# Designing a minibinder for a FAS1-like dehydratase domain

The target is a FAS1-like dehydratase domain-containing protein from Pseudonocardiaceae.

Target sequence: MYQVGREKIREFADAIGDPQPMYRDADAAKAAGHPDVIAPPTFVMVLFNSYALEAVVRDEGLGLHYDRMVHGDMSFDYARPVQAGDRLAVTTHIDEIMSRAGNDFLILRADIDTADGERVVTAKAQLVVRGE

Its site combines a stretch of strand, from Met69 to Tyr78, with a neighbouring patch of helices and loops that includes Ile16, Asp18, Tyr23, Pro41 and Thr42. A 73-residue minibinder meets it with a strand and a helix.

Starting binder: SAEKFRISIRMMGLRVRFTLEGDDFTVEVENEDGEELSEEEEEAEKELVESLARQVKPILEQMQAQAAAARRR

Predicted starting complex, target first:
């Protein structure tokens, strides 16, 4: 489980240089209709990289060489924004694995739910492992 | 020949697609029904779309740079 705190959201917003008040000021977020500050939409990449991608890279059964891996297209499908106070679980799925022209293609999906089972966001990435 | 890098975000009644091809950064915005926004909707959503673009463009640039680095390895 990952606990989403206001401090971590602020740290991320500072790191990406986005001054949007909804990421920092609870009153501004409430005025915009949210229960508390929300995370920038790209914050979910932290969860994706730490849980979904890390799990795939460490899976010896897949045999992937991560030093040859590049990201292809990515998508984030939000049911609602991630917000301060969320307790999130990441469930990792490999939707496809295929080889074509000496490259391996992987579609990795992270389903991100609250501790109570509410879907917040689904993140997907195409990963390409280039052949030798 | 020019690689495309794409990030799609669906949130808050919008579908936004960001594409980087070479130096060309493109933003496409649709409502939840898959239709282009009206002028009123564009104005109402302008700040959100601009914020998303600021967040996403550096990520696409990083993806592009990583792909270029992998080719040099």
């Amino acid at each position: 489980m990952y606990q989403v705190g206001r401090e971590k959201i602020r740290e991320f917003a500072d790191a990406i240089g986005d001054p949007q008040p909804m990421y920092r000021d609870a009153d501004a977020a409430k005025a915009a209709g949210h229960p508390d500050v929300i995370a920038p939409p790209t914050f979910v990449m932290v969860l994706f990289n730490s849980y979904a991608l890390e799990a795939v890279v460490r899976d010896e059964g897949l045999g992937l060489h991560y030093d040859r891996m590049v990201h292809g297209d990515m998508s984030f499908d939000y049911a609602r924004p991630v917000q301060a106070g969320d307790r999130l679980a990441v469930t990792t799925h490999i939707d496809e694995i295929m080889s074509r022209a000496g490259n391996d293609f992987l579609i990795l999906r992270a389903d991100i739910d609250t501790a109570d089972g509410e879907r917040v966001v689904t993140a997907k990435a195409q990963l390409v492992v280039r052949g030798e | 020949s020019a690689e495309k890098f794409r990030i799609s975000i669906r949130m808050m009644g919008l579908r936004v697609r960001f594409t980087l091809e070479g130096d060309d950064f493109t933003v496409e915005v649709e409502n939840e029904d898959g239709e282009e926004l009206s002028e009123e909707e564009e104005e109402a959503e302008k700040e959100l779309v601009e914020s998303l673009a600021r967040q996403v463009k550096p990520i696409l640039e990083q993806m592009q740079a990583q792909a270029a680095a992998a080719r040099r390895r």

Every structure and outcome here is a prediction, and none comes from a binding measurement. Each step tries three binder mutations together on the baseline, the best design so far. Explanations are therefore inferences about changes acting in combination.

## The paired strand and the middle of the helix

Q: In step 1, what happens with R10Y, M12L and S51N?

A: The result is a predicted loss. On the binder's strand, Tyr10 keeps arginine's backbone hydrogen bonds to target Phe76 and Tyr78. In the following loop, however, Leu12 loses methionine's contact with target Pro81. On the helix, Asn51 gives up serine's hydrogen bonds to target Asp18 and Tyr23, and binder Arg54 loses its salt bridge to that aspartate.

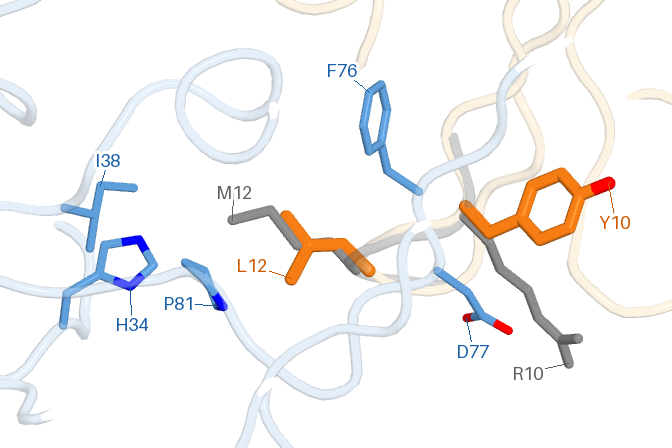
R10Y and M12L near target Phe76, Asp77 and Pro81, with old side chains gray, new ones orange and target residues blue. In every panel, a dashed line is a polar contact in that particular model; some don't hold up in repeat predictions, and the text doesn't count them.

Q: How do R6E, Q55M and R73K fare in step 2?

A: They bring a predicted loss. On the binder's strand, Glu6 replaces a salt bridge to target Asp73 with like charges side by side. On the helix, Met55 fills glutamine's place but loses its hydrogen bonds to target Asp18, Tyr23 and Thr42. Either change could be costly. At the binder's tip, Lys73 only grazes target Arg68, where arginine rested.

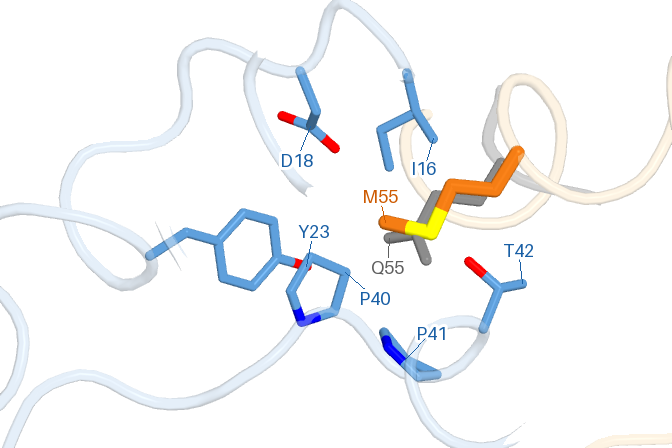
Q55M among target Ile16, Asp18, Tyr23 and Thr42.

Q: Step 3 tries S8L, Q55V and R73Y. What follows?

A: A large predicted loss follows, and the complex cannot be modelled reliably enough to compare contacts. The mutations span the binder's strand, helix and tip. Valine lacks the length and polar amide of binder Gln55, which is one plausible cause.

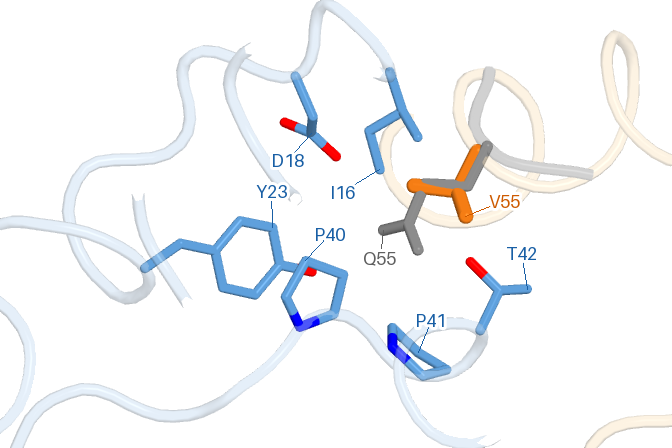
Q55V with target Asp18, Tyr23, Pro41 and Thr42.

Q: What do L52K, Q55Y and I59L do to the helix in step 4?

A: The predicted loss is large. Binder Tyr55 lies against target Asp18 and Tyr23 without glutamine's hydrogen bonds. Lys52 abandons leucine's contact with target Pro41, a nonpolar ring poorly suited to a charged partner. Leu59 still touches target Thr42 but, unlike isoleucine, misses Met45.

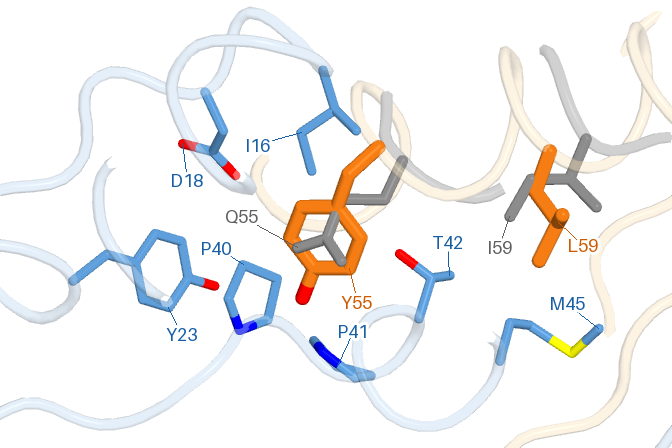
Q55Y and I59L near target Asp18, Tyr23, Thr42 and Met45.

Q: Where do I7V, R10Q and S51T lead in step 5?

A: They lead to a predicted loss. On the strand, binder Val7 and Gln10 keep their predecessors' contacts, although binder Met12 leaves target Pro81. On the helix, Thr51 hydrogen-bonds to target Gln20 instead of Asp18 and Tyr23. Its extra methyl group may steer the hydroxyl away from serine's partners.

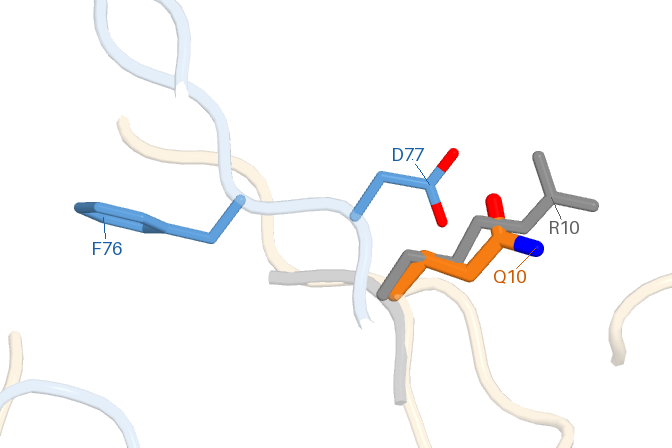
R10Q beside target Phe76 and Asp77.

Q: For step 6, what is the effect of I9L, E47N and S51T?

A: This combination gives a large predicted loss. Binder Thr51 again switches to target Gln20. On the strand, Leu9 keeps target Phe76 but loses Tyr78, suggesting that isoleucine's branching fits this aromatic pair better. Asn47, on the helix, gives up only a faint contact with target Gln20.

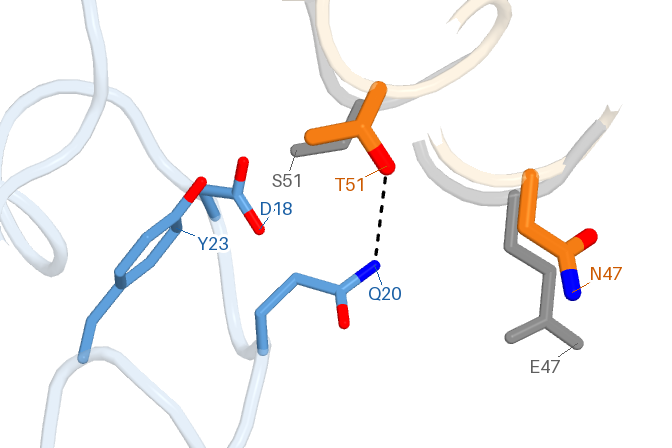
S51T and E47N near target Asp18, Gln20 and Tyr23.

## The binder's ends and the far turns of the helix

Q: What comes of E3P, S8T and A70V in step 7?

A: No change is predicted, so the starting design remains the baseline. Near the binder's start, Pro3 drops a salt bridge to target Arg130, while Thr8 preserves the strand pairing. Late in the helix, valine reaches farther than alanine and nestles against target Arg68, Val70 and Arg130. These changes may offset one another, or each may matter little.

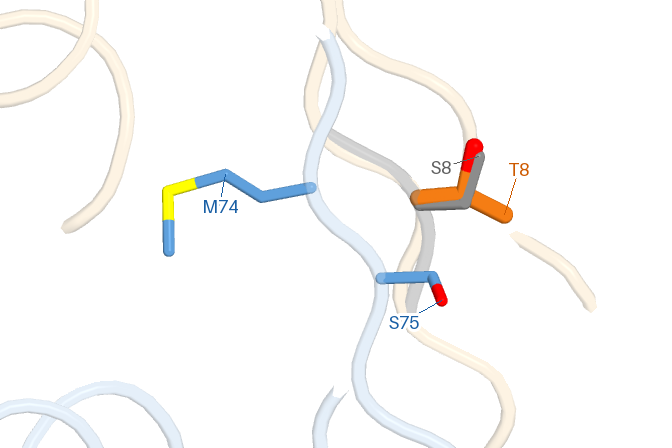
S8T beside target Met74 and Ser75.

Q: Step 8 combines E3P, E45N and R73Q. How does it compare?

A: The prediction is about level with the baseline. Binder Pro3 again drops the salt bridge, which thus seems dispensable. Helix position 45 has no stable target contact either way. Binder Gln73 removes a positive charge beside target Arg68, but also loses most of that contact.

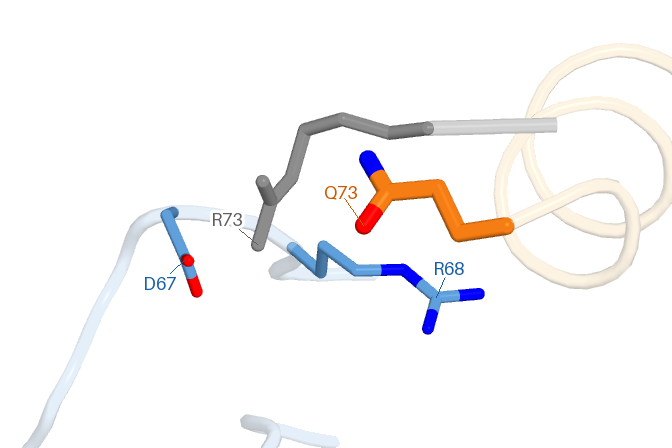
R73Q near target Asp67 and Arg68.

Q: What happens in step 9 with M11I, M63W and A70V?

A: A predicted gain makes this the new baseline, carrying all three mutations forward. On the strand, binder Ile11 keeps target Pro41 and Tyr78 and adds Pro81. On the helix, Trp63's broad ring touches target Met74 as well as His71, and binder Val70 repeats its step 7 contacts. Fuller nonpolar packing probably helps, even though binder Arg6 loses its salt bridge to target Asp73.

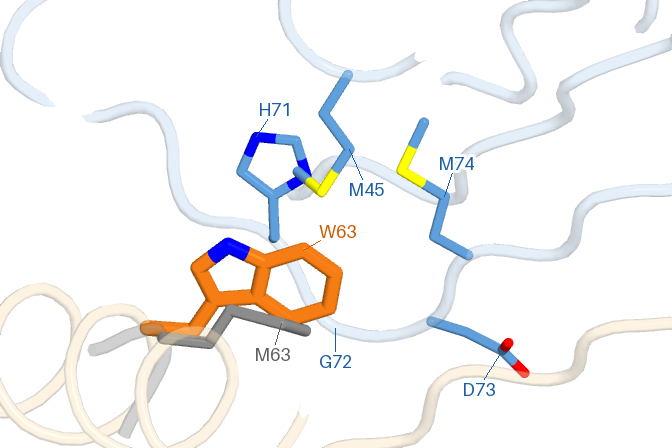
M63W near target Met45, His71 and Met74.

Q: How does step 10 turn out, with F5L, E47T and R73Y?

A: The prediction stays essentially unchanged, and the baseline stands. On the strand, binder Leu5 settles against target Gly72, which phenylalanine only brushed. Thr47, like glutamate, hardly reaches target Gln20. Binder Tyr73 loses the salt bridge that arginine makes to target Asp67 in this baseline, but also sheds a like charge near target Arg68, perhaps an even trade.

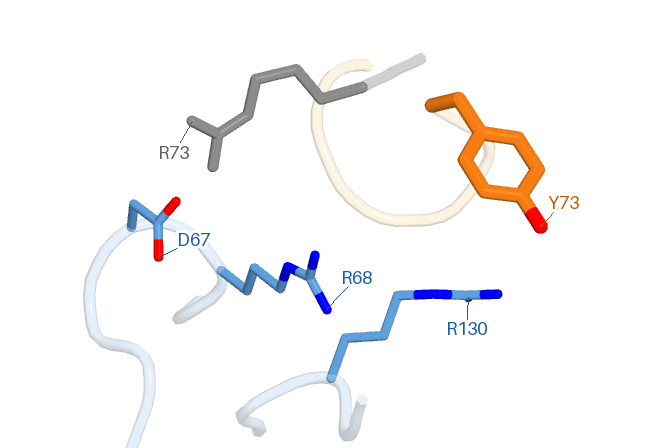
R73Y with target Asp67, Arg68 and Arg130.

Q: In step 11, what do I7L, E42R and R73Q bring?

A: They bring a predicted gain, and all three enter the baseline. Binder Gln73 exchanges arginine's bonds to target Asp67 for a hydrogen bond to target Arg68, free of charge repulsion. Binder Arg6 regains its salt bridge. Leu7 touches target Phe76 as isoleucine did, and helix position 42 stays out of steady contact. Since R73Q accompanied no gain in step 8, the source of this one is uncertain.

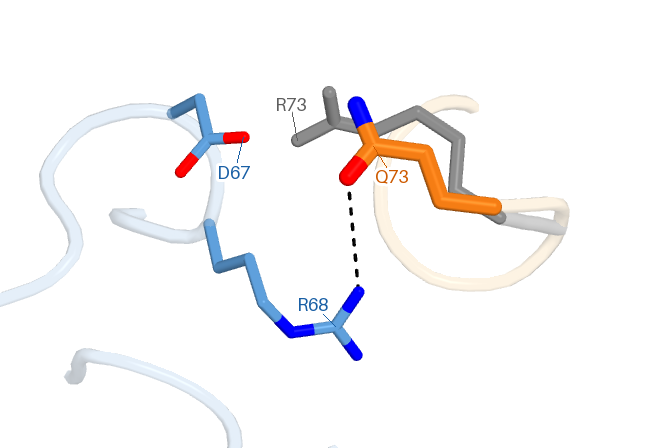
R73Q beside target Asp67 and Arg68.

## Along the strand and helix together

Q: What is the outcome of R10E, W63F and A67L in step 12?

A: It is a predicted loss. Binder Glu10 keeps the strand pairing but puts a negative charge beside target Asp77, where the baseline's arginine forms a salt bridge. Repulsion is a likely contributor. On the helix, Phe63 keeps tryptophan's partners with a smaller ring, and Leu67 adds contact with target Arg130.

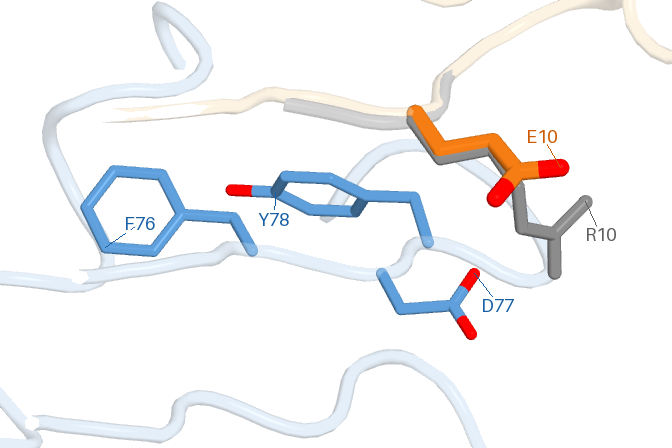
R10E near target Phe76, Asp77 and Tyr78.

Q: Step 13 introduces S51M, Q55M and Q73Y. What results?

A: A large loss is predicted. The two methionines on the binder's helix cannot reproduce the hydrogen bonds to target Asp18, Tyr23 and Thr42, and binder Arg54 loses its salt bridge. Covering that aspartate without polar partners is probably unfavorable. At the tip, binder Tyr73 drops the hydrogen bond to target Arg68.

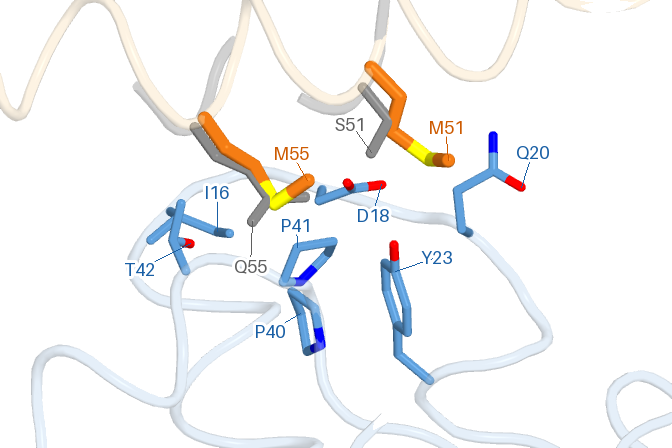
Q55M and S51M near target Asp18, Gln20, Tyr23 and Thr42.

Q: How does the strand respond to R6N, I9M and I11D in step 14?

A: The design suffers a large predicted loss. The binder shifts position, and its Asn6 lacks arginine's salt bridge to target Asp73. Met9 leaves target Phe76 and Tyr78, while Asp11 loses isoleucine's contacts with target Pro41, Tyr78 and Pro81. A carboxylate is a poor match for those rings and may help displace the binder.

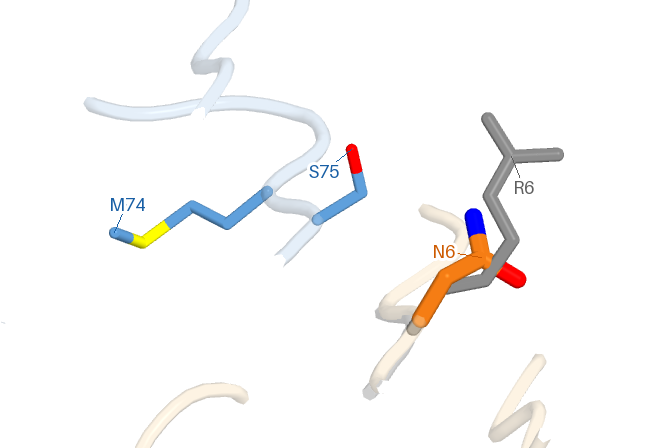
R6N near target Met74 and Ser75, with the old binder laid onto the new pose.

Q: What do K4H, R6V and I11M do in step 15?

A: Neither gain nor loss is predicted, and the baseline holds. On the strand, binder His4 loses only a glancing contact with target Gly72. Val6 keeps the backbone pairing with target Met74 without a salt bridge, suggesting that the charge is optional. Met11 misses target Pro81 but keeps Pro41 and Tyr78, apparently enough for a nonpolar fit.

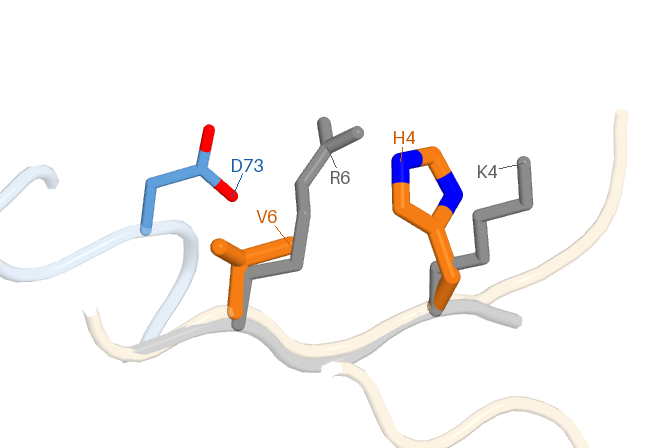
R6V and K4H with target Asp73.

Q: For step 16, how do G34E, W63M and Q73R compare with the baseline?

A: They come out as a predicted loss. Binder Arg73 loses glutamine's hydrogen bond to target Arg68. Met63 still touches target His71 and Met74, though perhaps less fully than tryptophan, and loop position 34 has no steady target contact either way. The contacts leave the main cause unresolved.

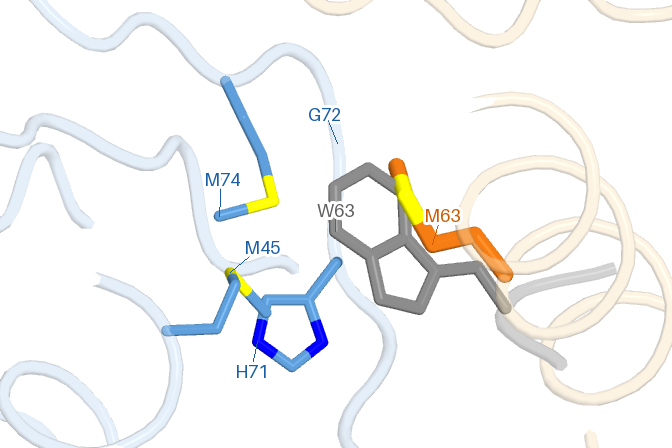
W63M near target Met45, His71 and Met74.

Q: What follows from S8I, Q55L and V70D in step 17?

A: Here the predicted loss is large. Binder Leu55 touches target Ile16 and Thr42 but has no amide for glutamine's hydrogen bonds, and binder Ser51 and Arg54 also lose polar contacts. Binder Asp70 keeps only Arg130 of valine's three target partners, with no salt bridge in return. Ile8 preserves the strand pairing, so the helix mutations are the likelier causes.

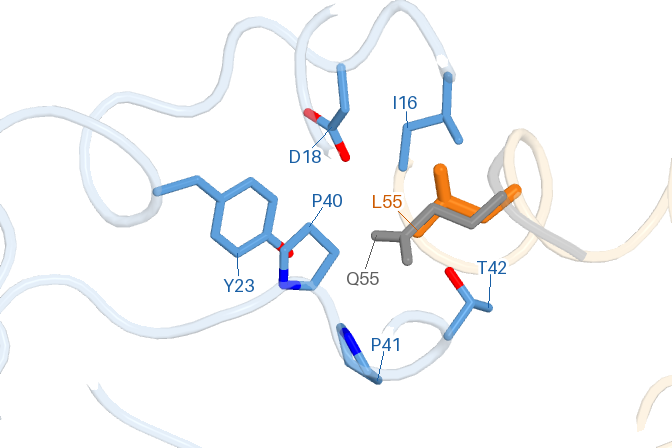
Q55L among target Ile16, Asp18, Tyr23 and Thr42.

Q: In step 18, what is the effect of S8A, E47Q and R71Q?

A: The prediction shows no clear change, so the baseline is kept. Binder Ala8 loses contact with target Ser75 but retains the backbone bonds to Met74 and Phe76, which need no hydroxyl. On the helix, Gln47 stays peripheral, and binder Gln71 replaces a like charge near target Arg130 with a hydrogen bond, to no evident overall benefit.

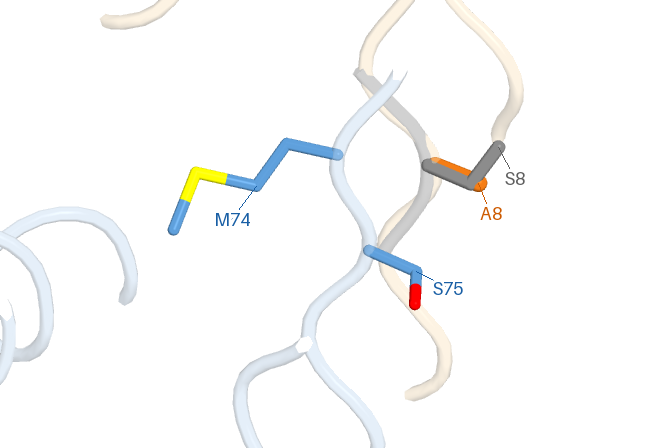
S8A beside target Met74 and Ser75.

## The whole interface

The best design comes from step 11 and carries I7L, M11I, E42R, M63W, A70V and R73Q. It shows a large predicted gain over the start, and its interface is modelled with confidence.

Final binder: SAEKFRLSIRIMGLRVRFTLEGDDFTVEVENEDGEELSEEEREAEKELVESLARQVKPILEQWQAQAAAVRRQ

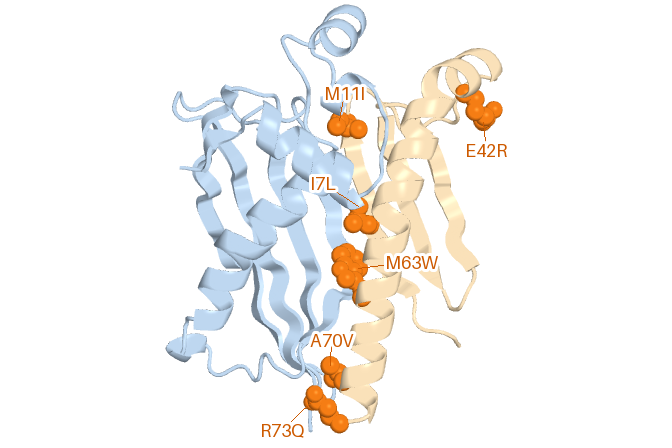
The final complex, with the target pale blue, the binder pale orange and side chains that differ from the start as orange spheres.

## What this target wants

The predictions favor a binder strand whose positions 6, 8 and 10 pair through their backbone with target Met74, Phe76 and Tyr78. Positions 7, 9 and 11 suit nonpolar side chains: leucine at 7, isoleucine at 9, and isoleucine or methionine at 11. Position 8 tolerates serine, threonine or alanine. Arginine at 6 and 10 complements target Asp73 and Asp77, although valine is tolerated at 6.

On the binder's helix, the predictions favor Ser51, Arg54 and Gln55 as polar partners for the patch around target Asp18, Tyr23 and Thr42. Every design replacing Ser51 or Gln55 gives a predicted loss, though always alongside other mutations. The favored packing places binder Leu52 on target Pro41, Ile59 on Thr42, Trp63 on His71 and Met74, and binder Val70 among target Arg68, Val70 and Arg130. Neutral glutamine suits the binder's tip, with weaker evidence.

The predictions argue against acidic side chains at binder positions 6, 10, 11 and 70, lysine at 52, and above all trading the hydrogen bonds of Ser51 and Gln55 for nonpolar bulk.